Tuning a minibinder against the BAR domain of Rho GTPase-activating protein 17

The target is the BAR domain of human Rho GTPase-activating protein 17.

Target sequence: QTVGRAEKTEVLSEDLLQIERRLDTVRSICHHSHKRLVACFQGQHGTDAERRHKKLPLTALAQNMQEASTQLEDSLLGKMLETCGDAENQLALELSQHEVFVEKEIVDPLYGIAEVEIPNIQKQRKQLARLVLDWDSVRARWNQAHKSSGTNFQGLPSKIDTLKEEMDEAGNKVEQCKDQLAADMYNFMAKEGEYGKFFVTLLEAQADYHRKALAVLEKTLPEMRAHQDKWAE

Starting binder sequence: GLDKIKDKFISKAEKKESLSEDEREEQIKLLKELFEKLKDSDEFSDDEYFKLAKKYALKIIDVTDNDEDFAHDLFVELVNYRLS

This is the structural model for those sequences.
């Protein structure tokens, strides 16, 4: 025993230390993923598809075409603008609905992991570090009081007893915080496998959106060609 | 009224920003200077010294991005310097 020498208290097992390092990595991945997904929507947020639809540049293009078509009645260009404008508006609607789905099912959950769930665990880890410092500080003070007591002091026993009580209290707080943190860390690890499902859902949503967008175009192009053919005759 | 209270909460939330990397580095540099002054000082009782060592380590935890091991290592260094 080295009386009067402080040592760093190790309160986390090696597997909990591994989970700790993994939390920071997963938080970073979820943080960047949700921000980059939102950037794909030009920074728009929210689950109001009608609001998103109104703000899309494609909607503005569709509206210009539709308005112009009413000014060019009985012409090829007017018919082309009407049909194309209707298609562009439907594409804008499909995109706005896609953005809402991705926001609700992928962006919001990733935000929750990165900005709420993991930070709450990391806050508890920070609190544990504070409690460990309290505990080690009292131990250092107790050790110093014992060292001074050994050199010729009759009045120190009550200080040593007081410090012992402080050490016990600080140790209890460390154990309580450690137990809660371990439970939270293990619970996070048990759920980690489910986080990969967001990326499957993202790709499925993208496939569905492109399928719907293609269907609009596959319907519209024959109508445009029919207009052209009719006027060429 | 209630609108003013809501404005205060929104303003307070908007002002709750993390330190920039430059500000964080400056705070750590200041804390390291206080650390060295404490080591060289003979004006503090043992209790005051250990409480200040704890205070500096806690502040490092606050200004670093979850580098609790670094802060704890500095605390142990301060304490062992005094105890040696």
């Amino acid at each position: 025993q080295t009386v009067g020498r402080a040592e760093k208290t190790e309160v986390l097992s090696e597997d909990l230390l591994q989970i700790e390092r993994r939390l920071d990595t997963v938080r970073s991945i979820c943080h960047h993923s949700h921000k980059r997904l939102v950037a794909c929507f030009q920074g728009q947020h929210g689950t109001d598809a009608e609001r998103r639809h109104k703000k899309l540049p494609l909607t503005a293009l569709a509206q210009n075409m539709q308005e112009a078509s009413t000014q060019l009645e009985d012409s090829l260009l007017g018919k082309m603008l009407e049909t194309c404008g209707d298609a562009e508006n439907q594409l804008a609607l499909e995109l706005s609905q896609h953005e809402v789905f991705v926001e609700k099912e992928i962006v919001d959950p990733l935000y929750g992991i990165a900005e709420v769930e993991i930070p709450n665990i990391q806050k508890q880890r920070k609190q544990l570090a504070r409690l460990v410092l309290d505990w080690d500080s009292v131990r250092a003070r107790w050790n110093q009081a014992h060292k001074s007591s050994g050199t010729n002091f009759q009045g120190l026993p009550s200080k040593i007893d007081t410090l012992k009580e402080e050490m016990d209290e600080a140790g209890n707080k460390v154990e309580q915080c450690k137990d809660q943190l371990a439970a939270d860390m293990y619970n996070f690890m048990a759920k980690e496998g489910e986080y990969g499902k967001f990326f499957v859902t993202l790709l499925e949503a993208q496939a569905d959106y492109h399928r719907k967008a293609l269907a609009v175009l596959e319907k519209t192009l024959p109508e445009m060609r029919a207009h052209q053919d009719k006027w060429a005759e | 009224g209630l609108d003013k209270i809501k404005d205060k909460f929104i303003s307070k939330a908007e002002k709750k920003e993390s330190l920039s990397e430059d500000e964080r580095e400056e705070q750590i540099k200041l804390l390291k200077e206080l650390f060295e002054k404490l080591k060289d000082s003979d004006e503090f009782s043992d209790d005051e010294y250990f409480k200040l060592a704890k205070k500096y380590a806690l502040k490092i935890i606050d200004v670093t991005d979850n580098d609790e091991d670094f802060a704890h290592d500095l605390f142990v260094e301060l304490v062992n310097y005094r105890l040696s």

All complexes here are predicted structures, and every effect on binding is computed from them rather than measured.

The first mutant has isoleucine in place of Val76, a residue of binder helix 4 that rests against target Lys8. Computed binding goes up, and this mutant becomes the reference, the design on which further substitutions are made and judged. Ile76 still meets Lys8, and binder Ile61 gains a backbone hydrogen bond with target Lys126. The extra carbon probably covers the lysine's nonpolar stem more fully.

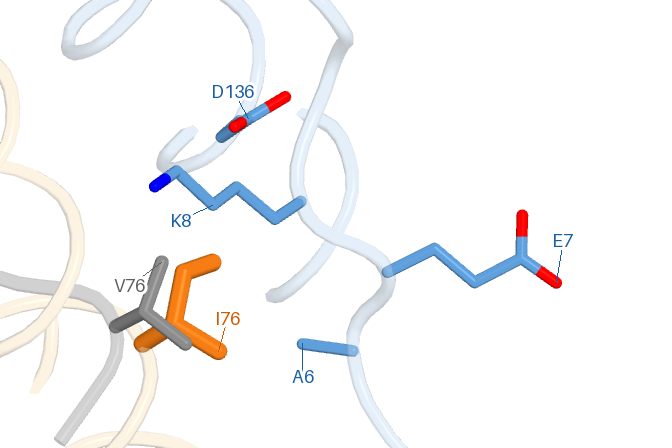
Isoleucine (orange) in place of Val76 (gray), with target Ala6, Glu7, Lys8 and Asp136 in blue. Only one of the repeated predictions is pictured each time, with dashes for its possible hydrogen bonds; the text goes by what most predictions agree on, which may be fewer bonds.

Next come isoleucine in place of Ala13, in helix 1 with no steady target contact, and isoleucine in place of His72, which in helix 4 touches target Lys8, Thr9 and Leu133 and hydrogen-bonds to Asp136. The pair is predicted to be neutral, so the reference stays. Position 13 remains unengaged, while Ile72 lies against target Lys8, Ala129, Val132 and Leu133. Added nonpolar contact may offset the lost hydrogen bond.

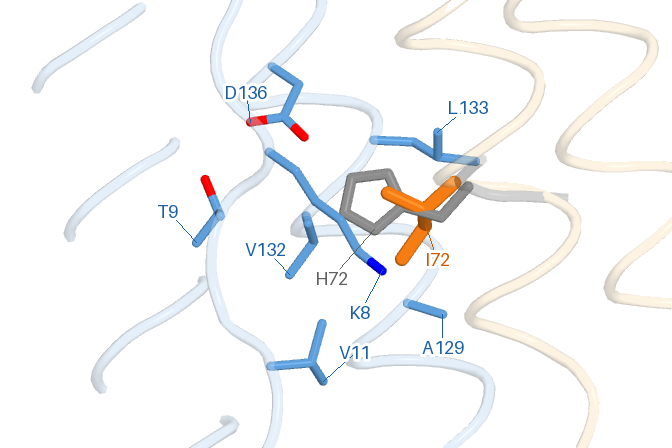
Isoleucine in place of His72, with target Lys8, Ala129, Val132, Leu133 and Asp136.

Glycine in place of Thr64 alters the loop between binder helices 3 and 4, where threonine makes a backbone hydrogen bond with target Lys126. The mutant is superior by the score and becomes the reference. The bond persists and no new contact explains the gain; glycine may let the loop turn with less strain.

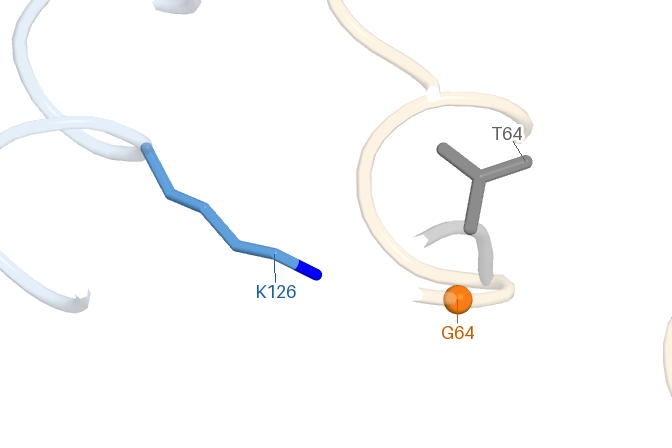
Glycine in place of Thr64, beside target Lys126.

Tyrosine in place of His72 enlarges a ring that touches target Lys8 and Thr9 and hydrogen-bonds to Asp136. The result is a large predicted loss, and histidine stays. Tyr72 keeps those partners, reaches Val132 and Leu133, and adds hydrogen bonds to Thr9. However, binder Lys54 leaves target Leu133, and binder Ile61 loses its bond with target Lys126. The larger ring may fit only by displacing other parts of the interface.

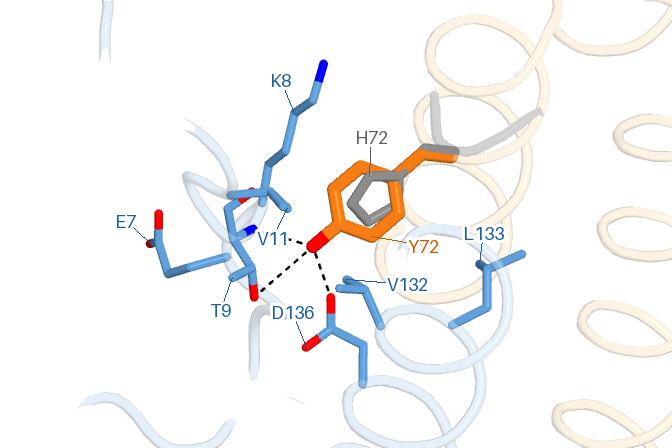
Tyrosine in place of His72, with target Lys8, Thr9, Val132, Leu133 and Asp136.

In helix 3, glutamate in place of Ile61 changes a residue that contacts target Ala129 and Leu133 and shares a backbone hydrogen bond with Lys126. Computed binding goes down sharply, and the substitution is dropped. Glu61 forms a salt bridge with target Arg125, while binder Asp62 switches from target Arg130 to Lys126. A charge probably suits this nonpolar patch poorly, shifting the binder.

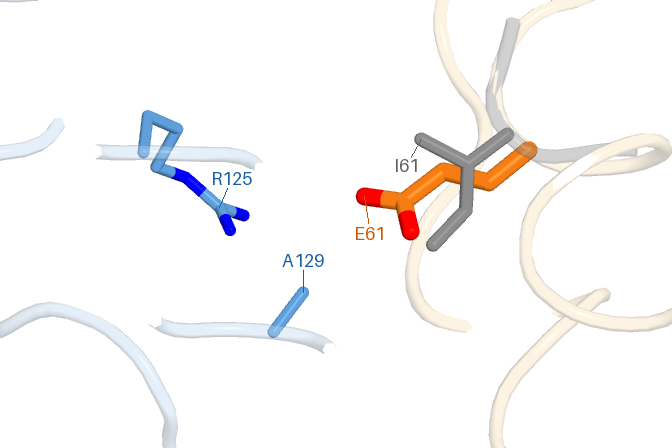
Glutamate in place of Ile61, with the old binder laid onto the new pose near target Arg125 and Ala129.

Another helix 3 mutant has methionine in place of Phe50, which lies against target Ala140 and Arg141, and tyrosine in place of Asp62, the salt-bridge partner of target Arg130. It is predicted to bind far worse and is set aside. The binder cannot be placed reliably, so its new contacts are unknown. Losing the aromatic face, the charge pair or both could be responsible.

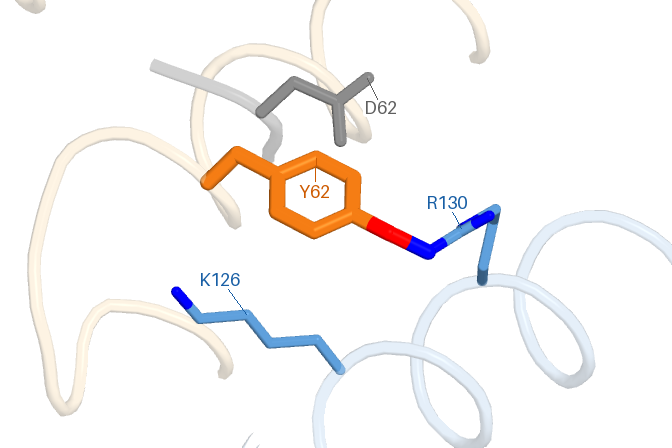
Tyrosine in place of Asp62, with target Lys126 and Arg130.

On the same helix, tyrosine in place of Asp47 accompanies tyrosine in place of Lys54. The aspartate forms salt bridges with target Arg141 and Lys159; the lysine touches target Leu133 and pairs with Asp134. This mutant is far inferior by the score, leaving the reference unchanged. No trustworthy arrangement of the complex emerges. Removing complementary charges is a plausible cause, though the two effects cannot be separated.

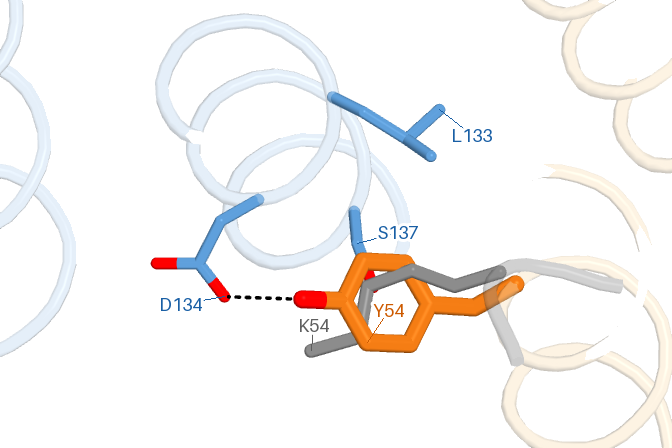
Tyrosine in place of Lys54, with target Leu133, Asp134 and Ser137.

Asparagine in place of Lys54 changes only that neighbor of target Leu133 and Asp134. It is predicted to be strongly deleterious and is not kept. Again the binder's position is uncertain, but here a single substitution is responsible. Short, neutral asparagine presumably supplies neither the long stem that meets the leucine nor the charge that meets the aspartate.

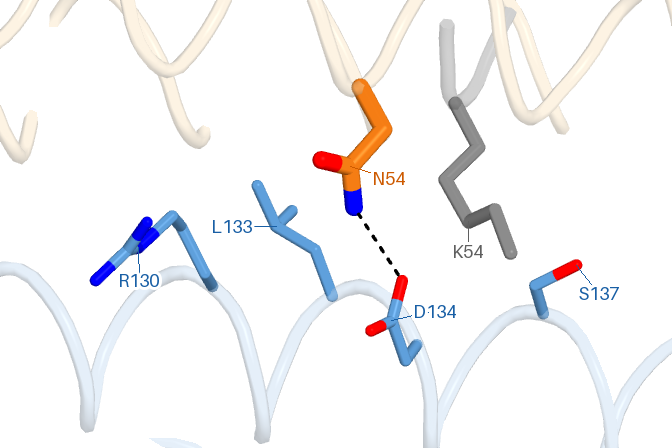
Asparagine in place of Lys54, with target Arg130, Leu133, Asp134 and Ser137.

Now consider aspartate in place of Glu36, in helix 2 without a lasting target contact, together with lysine in place of Asn66, a loop residue that only grazes target Asp24. There is a predicted gain, and both enter the reference. Lys66 forms a salt bridge with Asp24, and binder Phe50, Lys51 and Lys54 add contacts with target Gln144, Arg141 and Asp134, respectively. The new charge pair is a reasonable explanation, although neither substitution is tested alone.

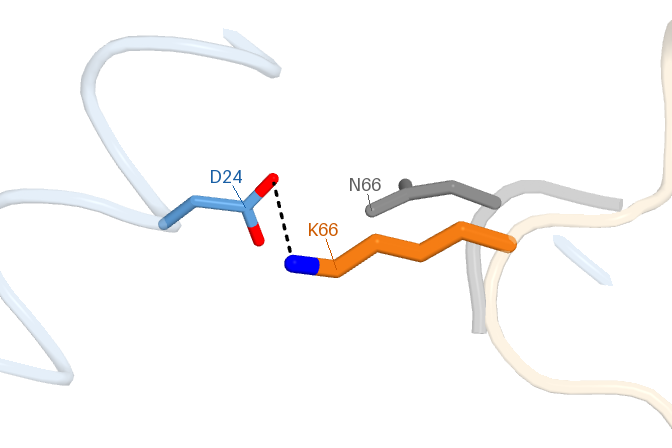
Lysine in place of Asn66, beside target Asp24.

The following mutant carries glutamine in place of Asp46, which hydrogen-bonds from helix 3 to target Gln144, and glutamine in place of Gly64, the loop's backbone link to target Lys126. Computed binding falls steeply, and neither is retained. Gln46 scarcely reaches Gln144, Gln64 has no stable partner, and binder Ile5 now meets target Gly43, Gln44 and His45. The binder appears to have shifted, which either substitution might cause.

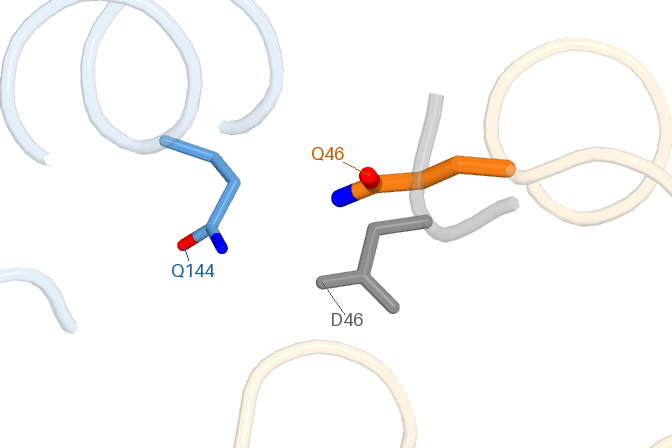
Glutamine in place of Asp46, beside target Gln144.

Glutamine in place of His72 replaces a ring that now touches target Lys8 and Leu133 while hydrogen-bonding to Asp136. The mutant is predicted to bind worse, so the reference stands. Gln72 keeps the Asp136 bond and adds one to the backbone of target Thr9, but loses Leu133; binder Asp47 also loses its salt bridge with target Arg141. Hydrogen bonding alone seems insufficient at position 72.

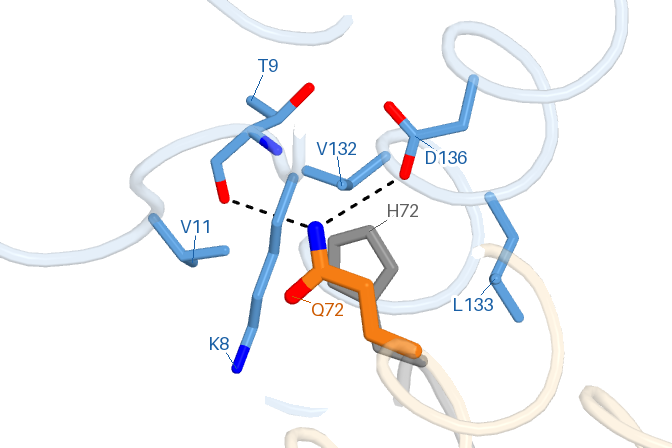
Glutamine in place of His72, with target Lys8, Thr9, Leu133 and Asp136.

Glutamate in place of Asp69 lengthens a helix 4 side chain that forms a salt bridge with target Lys8. Computed binding is essentially unchanged, and aspartate stays. Glu69 makes the same bridge, suggesting that either length can present the charge.

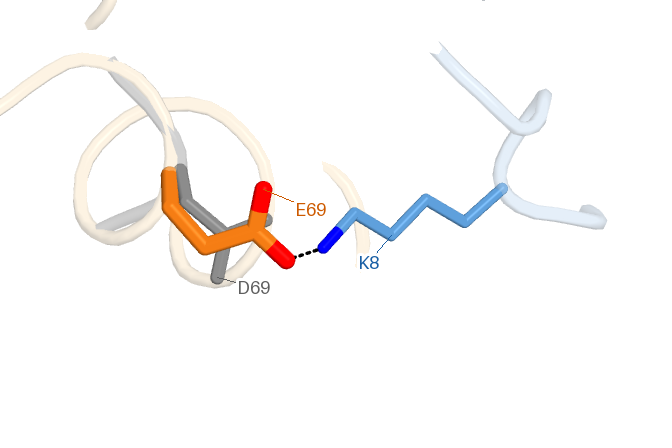
Glutamate in place of Asp69, beside target Lys8.

Arginine in place of Lys54 is then combined with phenylalanine in place of His72. The lysine lies along target Leu133, Asp134 and Ser137, and the histidine meets target Lys8, Leu133 and Asp136. A large predicted loss follows, and both are discarded. Arg54 retains only the Asp134 salt bridge, while Phe72 touches Lys8, Ala129 and Leu133 but cannot hydrogen-bond to Asp136. Binder Lys12 now pairs with target Glu115, suggesting that one or both bulkier residues reorient the binder.

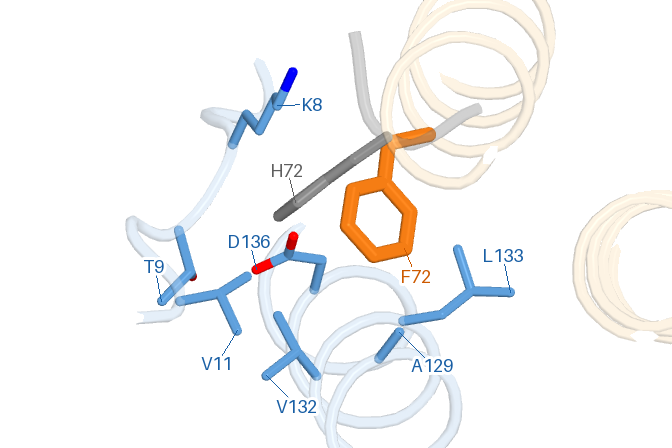
Phenylalanine in place of His72, with target Lys8, Ala129, Leu133 and Asp136.

Tyrosine in place of Lys54, the salt-bridge partner of target Asp134, next appears with glutamine in place of Glu68, which touches target Lys126 and Ala129 from helix 4. The mutant is inferior by the score and is not adopted. Tyr54 covers Leu133, Asp134 and Ser137 as lysine does, without the salt bridge, and Gln68 keeps only Ala129. The missing charge pair may contribute, but so may Gln68.

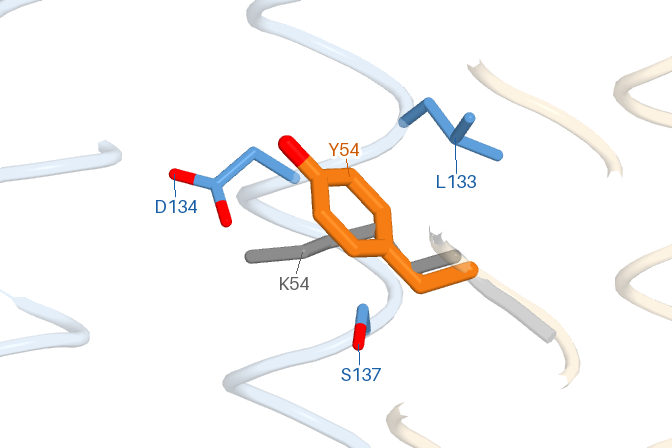
Tyrosine in place of Lys54, alongside target Leu133, Asp134 and Ser137.

Glutamine in place of Glu68 is also paired with phenylalanine in place of His72, altering the neighbor of target Lys126 and Ala129 and the hydrogen-bond partner of target Asp136. This mutant is predicted to bind far worse, and the reference holds. Gln68 hydrogen-bonds to target Arg125, and Phe72 contacts target Val11, Ala129, Val132 and Leu133, leaving Lys8 and Asp136. Binder Phe50, Lys51 and Lys54 lose contacts. Phenylalanine is never tested alone, but the pattern resembles that of Tyr72 and suggests that six-membered rings fit poorly here.

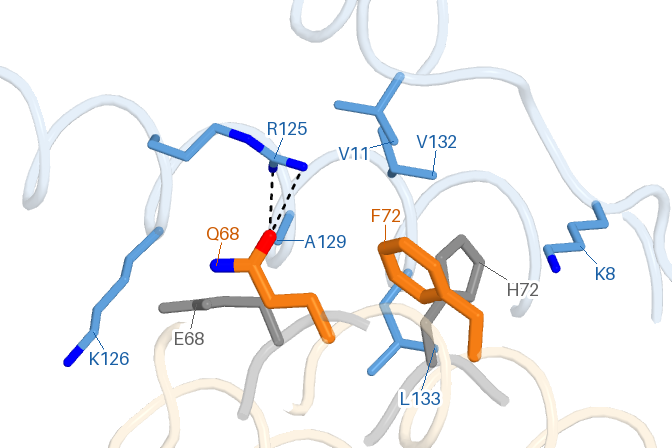
Phenylalanine in place of His72 and glutamine in place of Glu68, with target Val11, Arg125, Lys126, Ala129, Val132 and Leu133.

The best design overall carries isoleucine in place of Val76, glycine in place of Thr64, aspartate in place of Glu36 and lysine in place of Asn66. It is predicted to bind far better than the starting binder, with a confidently modelled interface.

Final binder sequence: GLDKIKDKFISKAEKKESLSEDEREEQIKLLKELFDKLKDSDEFSDDEYFKLAKKYALKIIDVGDKDEDFAHDLFIELVNYRLS

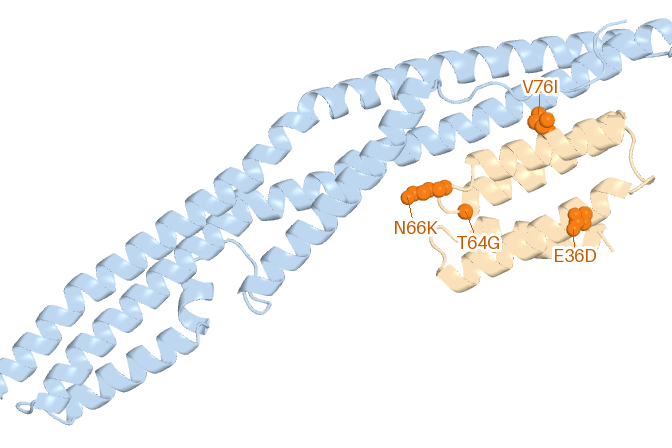
The final complex, with the target pale blue, the binder pale orange and side chains that differ from the start as orange spheres.

Against this target, the predictions favor binder helices 3 and 4 covering the surface around target Ala129, Leu133 and Ala140 with nonpolar residues: Phe50, Ala57, Leu58, Ile61 and Phe75. Complementary charges surround them, with binder Asp47 facing target Arg141, Lys54 facing Asp134, Asp62 facing Arg130, Lys66 facing Asp24, and Asp69 and Asp73 facing Lys8. On the binder, they also favor isoleucine at 76, glycine at 64 and histidine at 72, where isoleucine appears tolerated; either acidic residue serves at 69.

The predictions disfavor glutamate at 61, glutamine or a larger aromatic ring at 72, and giving up lysine at 54. Replacing binder Asp46, Asp47, Phe50 or Asp62 also looks risky, though that evidence comes only from paired substitutions. Extra contacts at one residue are no guarantee of a predicted gain when the rest of the interface has to move to accommodate them.